# Fitting a minibinder to an Acinetobacter DUF4303 protein

The binder covers a largely hydrophobic surface of a DUF4303 domain-containing protein from Acinetobacter. Helices and loops present aliphatic and aromatic side chains, while an exposed strand edge offers backbone hydrogen bonds.

Target sequence: MLDYLEHLQQTLVEEFYRLYDHYQDDQIYACSLVFDEFLLLDDLAISTERSIFKDPEDPQQYLAEQDRWNVQKWRYRAHTSPDSGLTPFKTLLADYFKT

The starting minibinder, 74 residues long: GLRVRIRPLAGRRLRIDWRFNPDGDPDDPDNVVEVEPILDPNRPIENLIFPLPPDRPLPESLIPPGVRVRYRPR

Predicted complex (target, then binder):
């Protein structure tokens, strides 16, 4: 019954650290799970303080301060790669929520 | 470290226990941010946000709307 949830727990940790290791020097301030309207898990995303516009000379700035919590504009994602560990769980969570 | 636990609840809901400690064990009570949002198919959300601690207490501006956070500093 819960084997997939336990495996998803570990997968979330692994996907988080893939992003964390790349961006840890940029002051990661949040992580988000991203779902569609049917609670299908689409993505895991992070955002960093370096992404928020504060220094016009830094090309990694792309996010306005008022968009700090607008996850749709966050750039750093574990999404959509065929190698993403999240892809197999998308339909499994949907099946859980239907039962 | 990061600890994630997904717990089924009544009514086809899930609770996600997210506990992050940047400098140590997420089971250590020091410097841990805990977030326990609930996924409810009758109240779907597009984003489930887990704020991560900086090296300081989380100021109110770093708490996403609608998220309850428990921060336990050293």
């Amino acid at each position: 019954m819960l084997d997939y949830l336990e495996h998803l727990q570990q997968t979330l940790v692994e996907e988080f650290y893939r992003l964390y290791d790349h961006y840890q020097d940029d002051q990661i301030y949040a992580c988000s799970l991203v779902f569609d309207e049917f609670l299908l898990l689409d993505d895991l995303a992070i955002s960093t303080e370096r992404s928020i516009f504060k220094d016009p000379e830094d090309p990694q700035q792309y996010l306005a301060e008022q968009d700090r919590w607008n996850v749709q504009k966050w750039r750093y994602r574990a999404h959509t790669s065929p190698d993403s560990g999240l892809t197999p769980f998308k339909t499994l969570l949907a099946d859980y929520f239907k039962t | 470290g990061l600890r994630v636990r997904i717990r089924p609840l009544a009514g086809r809901r899930l609770r996600i226990d997210w506990r992050f400690n940047p400098d140590g064990d997420p089971d250590d009570p020091d410097n841990v941010v805990e977030v326990e949002p609930i996924l409810d198919p009758n109240r779907p959300i597009e984003n489930l946000i887990f704020p991560l601690p900086p090296d300081r207490p989380l100021p109110e501006s770093l708490i996403p709307p609608g998220v309850r956070v428990r921060y336990r500093p050293r």

All structures and binding effects described here are computed, and none has been measured. Each candidate makes one or two swaps in the current lead, the best design so far, and is compared with it. Swapped residues always belong to the binder.

## The paired strand and the opening helix

The first candidate has isoleucine in place of Leu48 and glycine in place of Ser61, and it scores above the starting design. Position 48 lies in the binder's fourth strand, which pairs with the target's strand edge. Isoleucine keeps the backbone hydrogen bonds to target Ser32 and Leu33, but its side chain rests against Phe35 instead of Leu33. Loop residue 61 gives up a faint touch on target Trp69, which binder Pro59 now meets. Isoleucine's branching near the backbone suits strands, though either swap could be responsible. Both carry forward.

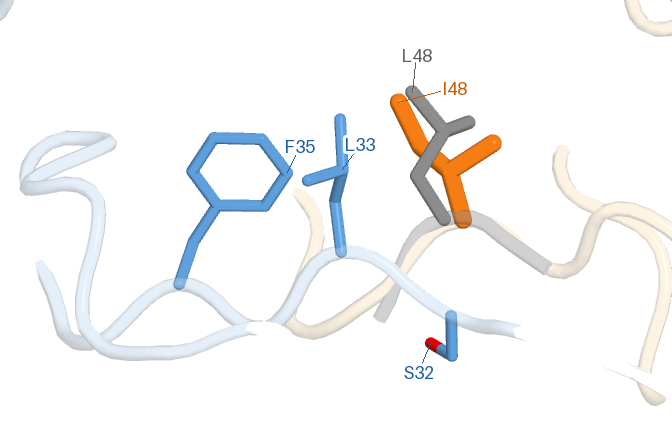
Isoleucine in place of Leu48 beside Ser32, Leu33 and Phe35, with the old side chain gray, the new one orange and target residues blue. Here and below, any dashes link polar atoms that lie close in one sampled model; the description keeps to bonds found in a majority of the models.

Glutamate in place of Leu39, together with tyrosine in place of Ile49, scores far below the current lead. The binder's loop leucine lies against target Phe35, Leu39 and Phe97, whereas glutamate finds no lasting partner. Tyr49 keeps isoleucine's contacts with target Trp69 and Val71, hydrogen-bonds to their backbone, and reaches Ser32 and Trp74. A charge beside a hydrophobic patch is a plausible cost, but the tyrosine may contribute despite its added contacts.

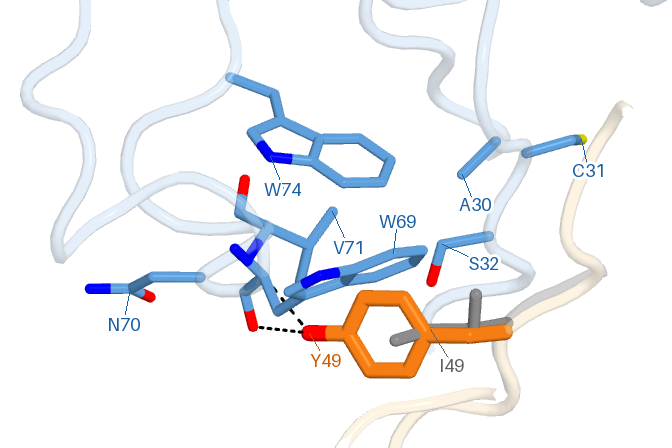
Tyrosine in place of Ile49, with target Ser32, Trp69, Val71 and Trp74.

With alanine in place of Ile6 and aspartate in place of Leu62, binding is predicted to weaken. In the first strand, Ile6 covers Leu5, Leu8 and Gln9 of the target's opening helix, and alanine no longer reaches Leu8. Loop residue Asp62 stays against target Trp69 and adds a hydrogen bond to it. Lost hydrophobic cover could explain the decline, although the swaps are not tested separately.

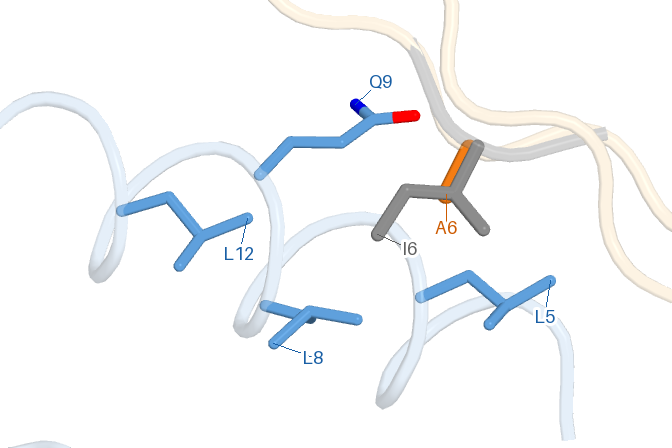
Alanine in place of Ile6, facing target Leu5, Leu8, Gln9 and Leu12.

Alanine in place of Ile49, on its own, also scores below the current lead. Isoleucine spans target Trp69 and Val71, while alanine's methyl group meets only Trp69. This strand position seems to need enough nonpolar bulk to cover both.

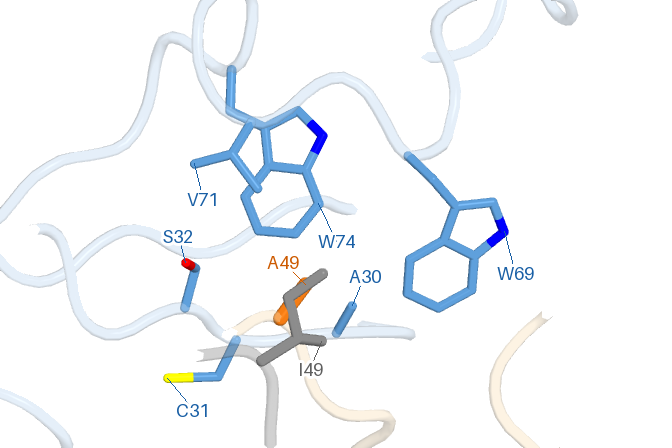
Alanine in place of Ile49, near target Trp69, Val71 and Trp74.

## The loops and the ends of the strands

A candidate with leucine in place of Arg12 and methionine in place of Leu52 scores far below the current lead. Both sit in loops: Arg12 leans on target Thr99, and Leu52 nestles among target Phe16, Tyr20, Ile28, Tyr29 and Ala30. The variant has no reliably modelled binding arrangement, so its contacts cannot show which swap matters.

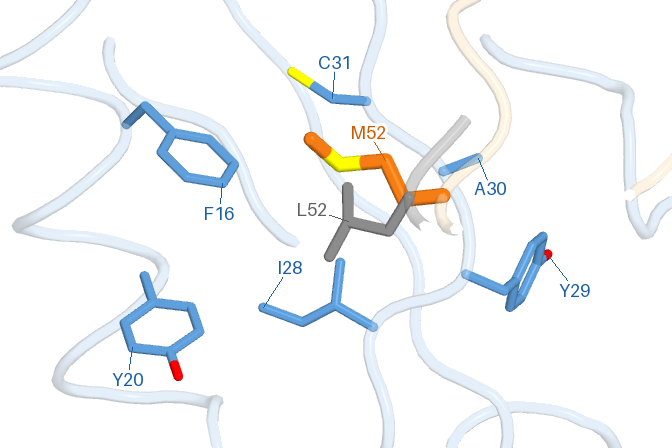
Methionine in place of Leu52, with target Phe16, Tyr20, Ile28, Tyr29 and Ala30.

Glycine in place of Arg12, combined with leucine in place of Ile48, is predicted to weaken binding. Glycine loses target Thr99 and only grazes Tyr96 and Phe97, and neighboring binder Arg13 loses its backbone hydrogen bond to Tyr96. Leu48 shifts from target Phe35 back to Leu33. The result fits a preference for isoleucine there, but a loosened loop could equally account for it.

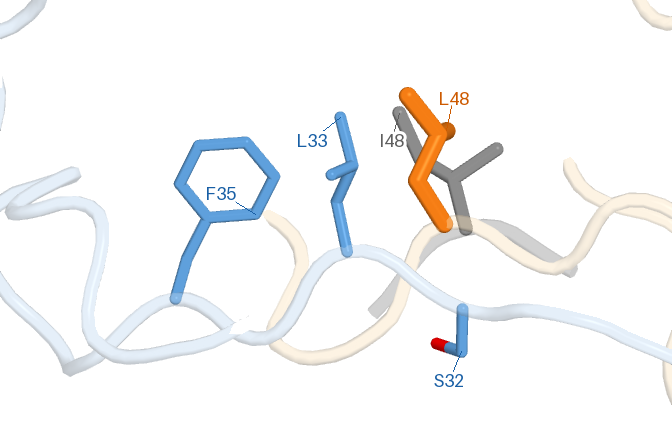
Leucine in place of Ile48, beside target Ser32, Leu33 and Phe35.

Next comes isoleucine in place of Leu2, which scores below the current lead. At the start of the first strand, both isomers contact target Val13, Phe16 and Tyr17 and make a backbone hydrogen bond to Tyr17. Elsewhere, binder Arg12 gains contact with target Phe97, and binder Glu46 loses a hydrogen bond to target Gln72. These contacts offer no clear explanation.

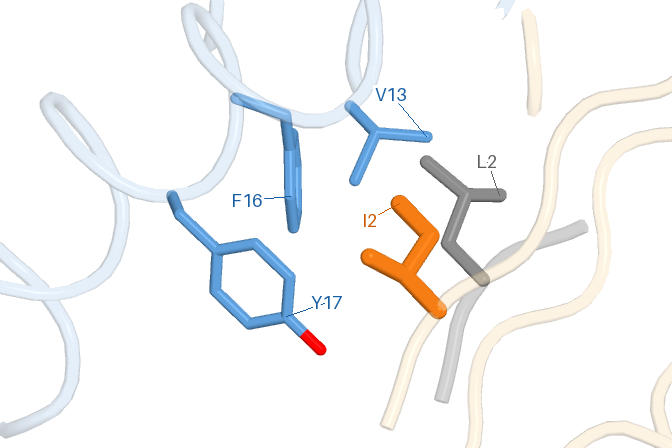
Isoleucine in place of Leu2, against target Val13, Phe16 and Tyr17.

Weaker binding is also predicted for leucine in place of Pro22 with glutamate in place of Ile45. Both loop positions are peripheral. Leu22 settles against target Tyr20, which proline only brushes, while Glu45 loses isoleucine's light contact with target Phe35, Asp36 and Leu39. Binder Pro59 also leaves target Trp69. Either losing proline's rigidity or placing a negative charge near Asp36 might be costly.

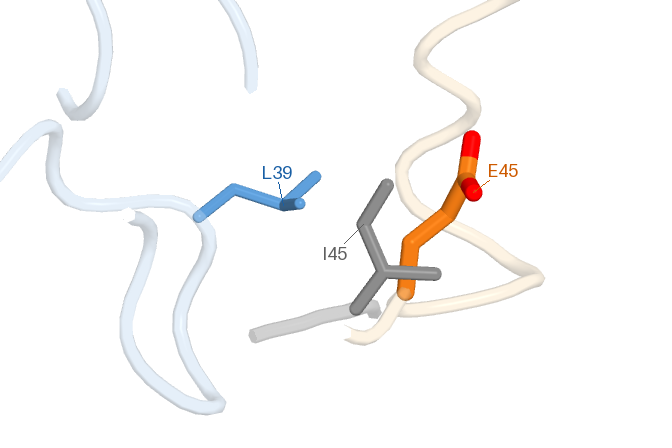
Glutamate in place of Ile45, near target Leu39.

Glutamine in place of Leu52 scores far below the current lead. The backbone hydrogen bond and packing with target Tyr29 survive, but contact with Phe16, Tyr20, Ile28 and Ala30 disappears. This single swap suggests that a polar amide is a poor substitute for leucine in that hydrophobic pocket, even when the backbone stays paired.

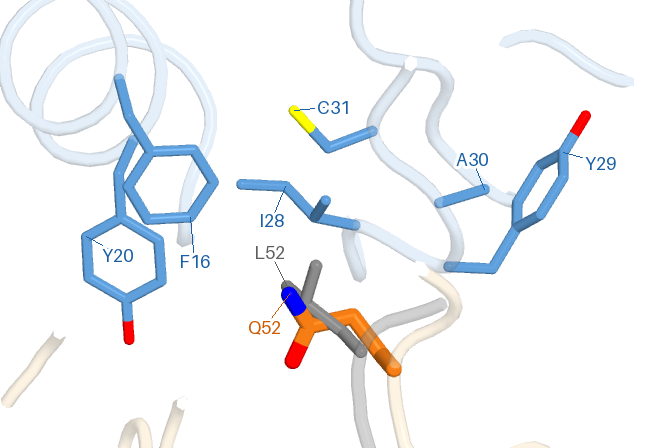
Glutamine in place of Leu52, among target Phe16, Tyr20, Ile28, Tyr29 and Ala30.

## The helical face and the sheet

Leucine in place of Ile6 is predicted to strengthen binding. It meets the same target residues, Leu5, Leu8 and Gln9, and keeps the backbone hydrogen bond to Gln9, so the contacts alone do not explain the gain. Leucine branches farther from the backbone, which may fit this helix better. The candidate becomes the current lead.

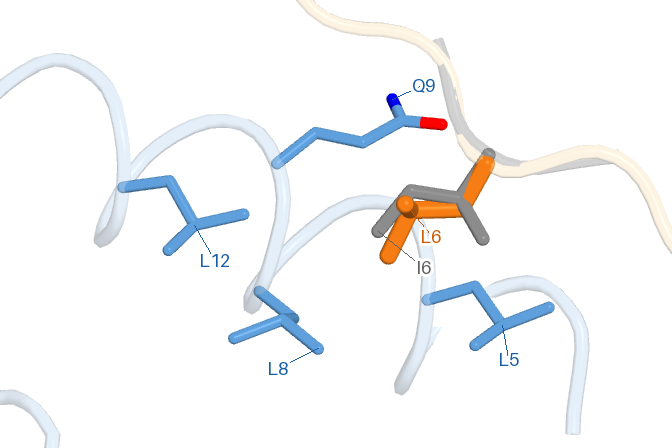
Leucine in place of Ile6, facing target Leu5, Leu8, Gln9 and Leu12.

Tyrosine in place of Trp18, paired with isoleucine in place of Phe20, scores far below the current lead. The original second-strand rings both press on target Phe16, with Trp18 also reaching Cys31 and Phe20 reaching target Tyr20. No dependable complex emerges for the variant. Shrinking both side chains may leave this aromatic patch underfilled, though their separate effects are unknown.

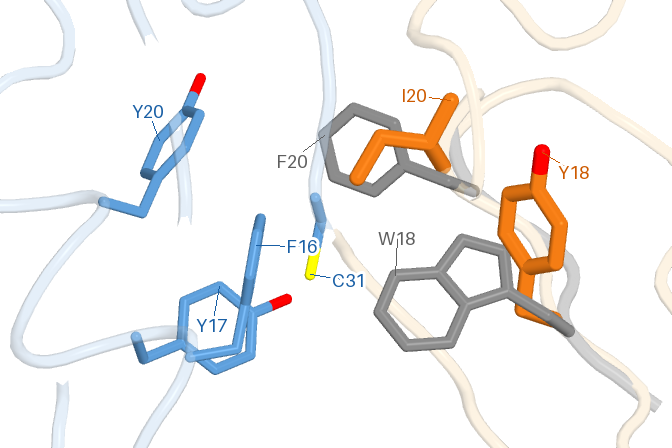
Tyrosine in place of Trp18 and isoleucine in place of Phe20, with target Phe16, Tyr17, Tyr20 and Cys31.

With tyrosine in place of Arg12, predicted binding weakens sharply. In the current lead, this arginine lies against target Thr99 and hydrogen-bonds to the backbone of Phe97. The variant's placement is too uncertain to read contacts from. Every replacement tried here accompanies a decline, and this isolated one suggests that arginine's long, flexible, polar side chain suits the spot.

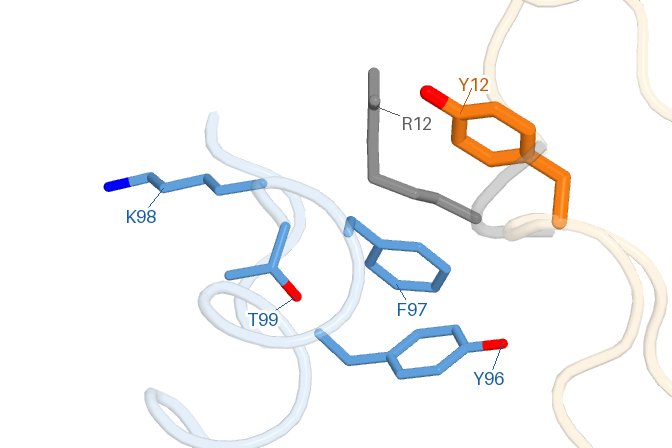
Tyrosine in place of Arg12, laid onto the earlier design's pose beside target Tyr96, Phe97, Lys98 and Thr99.

Asparagine in place of Leu2 and aspartate in place of Asn47 together score far below the current lead. Leu2 covers target Val13, Phe16 and Tyr17, while Asn47, in the fourth strand, rests on target Val34 and Val71. Again the binder cannot be placed with confidence. Both swaps increase polarity beside nonpolar surface, a possible cost that cannot be assigned to either alone.

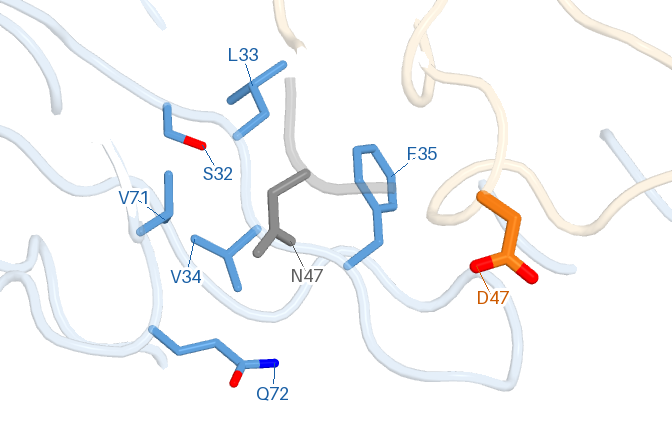
Aspartate in place of Asn47, laid onto the earlier design's pose near target Val34, Phe35, Val71 and Gln72.

Tryptophan in place of Ile48 is predicted to weaken binding greatly. Its ring lies against target Phe35 and the backbone hydrogen bond to Ser32 remains, but the one to Leu33 is lost. The bulky indole probably distorts the strand pairing, which both isoleucine and leucine preserve.

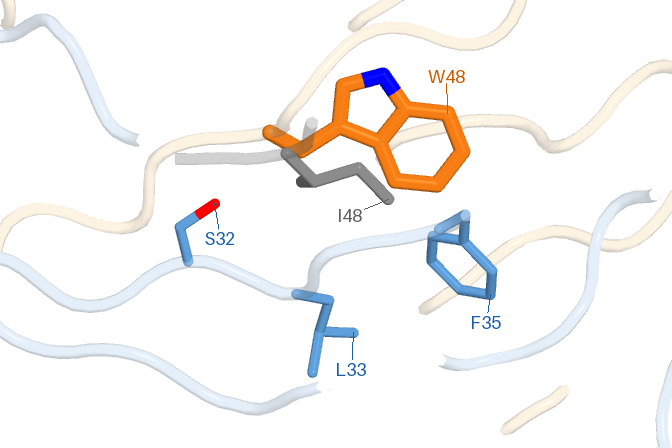
Tryptophan in place of Ile48, beside target Ser32, Leu33 and Phe35.

## The long loop and the first strand

The candidate with arginine in place of Pro59 scores below the current lead. This loop proline rests on target Trp69, whereas arginine holds no consistent contact. Binder Pro64 and Pro65 move against Trp69, and binder Pro53 leaves target Tyr29. That rearrangement suggests that Pro59 helps shape the loop as well as covering the tryptophan.

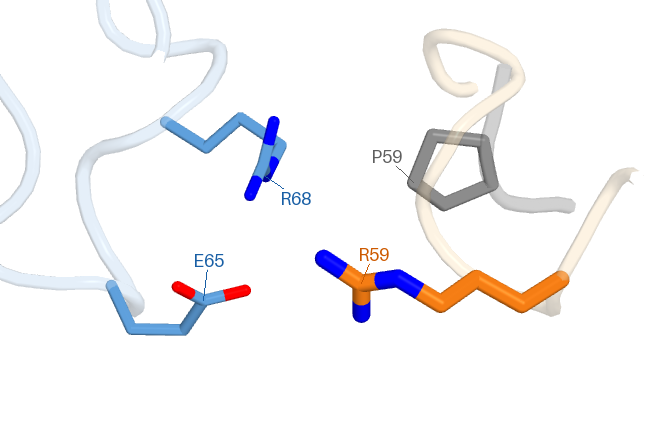
Arginine in place of Pro59 near target Glu65 and Arg68, with the old binder laid onto the new pose.

Valine in place of Leu6 brings weaker predicted binding. It retains target Leu8 and Gln9, including the backbone hydrogen bond, but no longer reaches Leu5. Along with the alanine and isoleucine results, this suggests that both length and branching matter here.

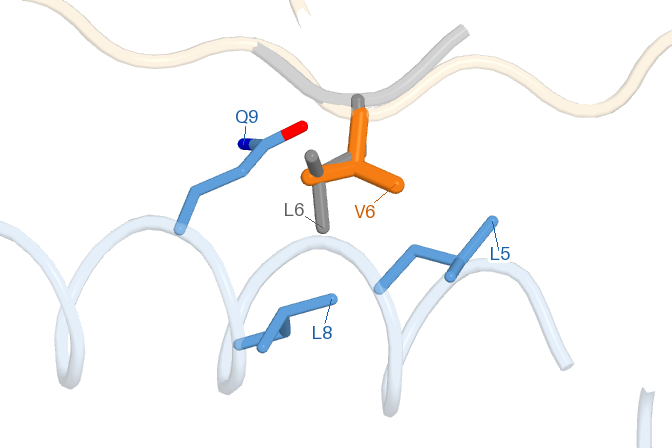
Valine in place of Leu6, facing target Leu5, Leu8 and Gln9.

Leucine in place of Pro53 scores above the current lead and is kept. Both loop residues lie against target Tyr29. Elsewhere, binder Leu39 gains contact with target Leu39, while binder Leu14 and Leu52 lose target Phe97 and Ile28, respectively. Leucine may cover the tyrosine ring better or free the backbone, but the contacts do not settle this.

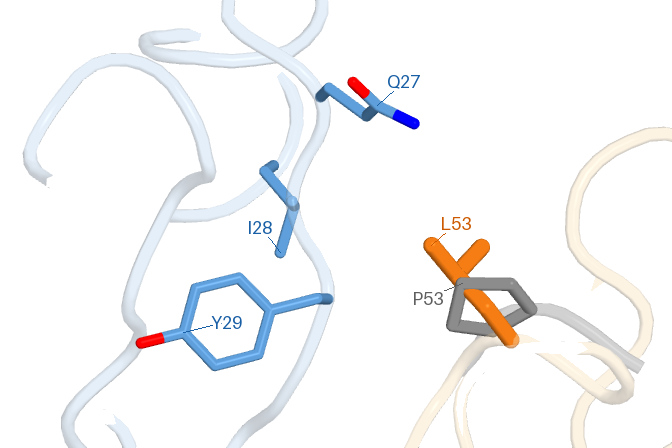
Leucine in place of Pro53, next to target Gln27, Ile28 and Tyr29.

## What the target asks of a binder

The best design carries Leu6, Ile48, Leu53 and Gly61. It scores far above the starting design, and its interface is modelled with confidence.

Final sequence: GLRVRLRPLAGRRLRIDWRFNPDGDPDDPDNVVEVEPILDPNRPIENIIFPLLPDRPLPEGLIPPGVRVRYRPR

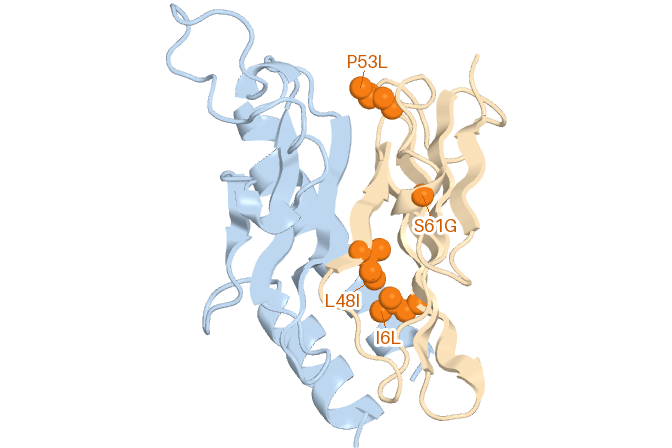
The whole final complex, with the target pale blue, the binder pale orange and side chains that differ from the start as orange spheres.

The predictions favor an intact backbone pairing between binder residues 46 to 52 and the target's edge from Tyr29 to Phe35, surrounded by well-fitted hydrophobic side chains. Single swaps support leucine at binder positions 2 and 6 against the opening helix, Ile49 across target Trp69 and Val71, and leucines at 52 and 53 around target Tyr29. They also support a moderately sized aliphatic residue at 48, Pro59 against target Trp69, and Arg12 near target Thr99.

Binder Trp18 and Phe20 cover target Phe16, and binder Leu39 covers target Phe35 and Phe97. Keeping them looks prudent, though the evidence comes from paired swaps.

The predictions disfavor shortening side chains 6 and 49, putting a polar amide at 52, crowding the strand pairing at 48, and introducing tyrosine at 12 or arginine at 59. An added contact is no guarantee of better predicted binding, and even isomers that touch the same target residues can fare differently.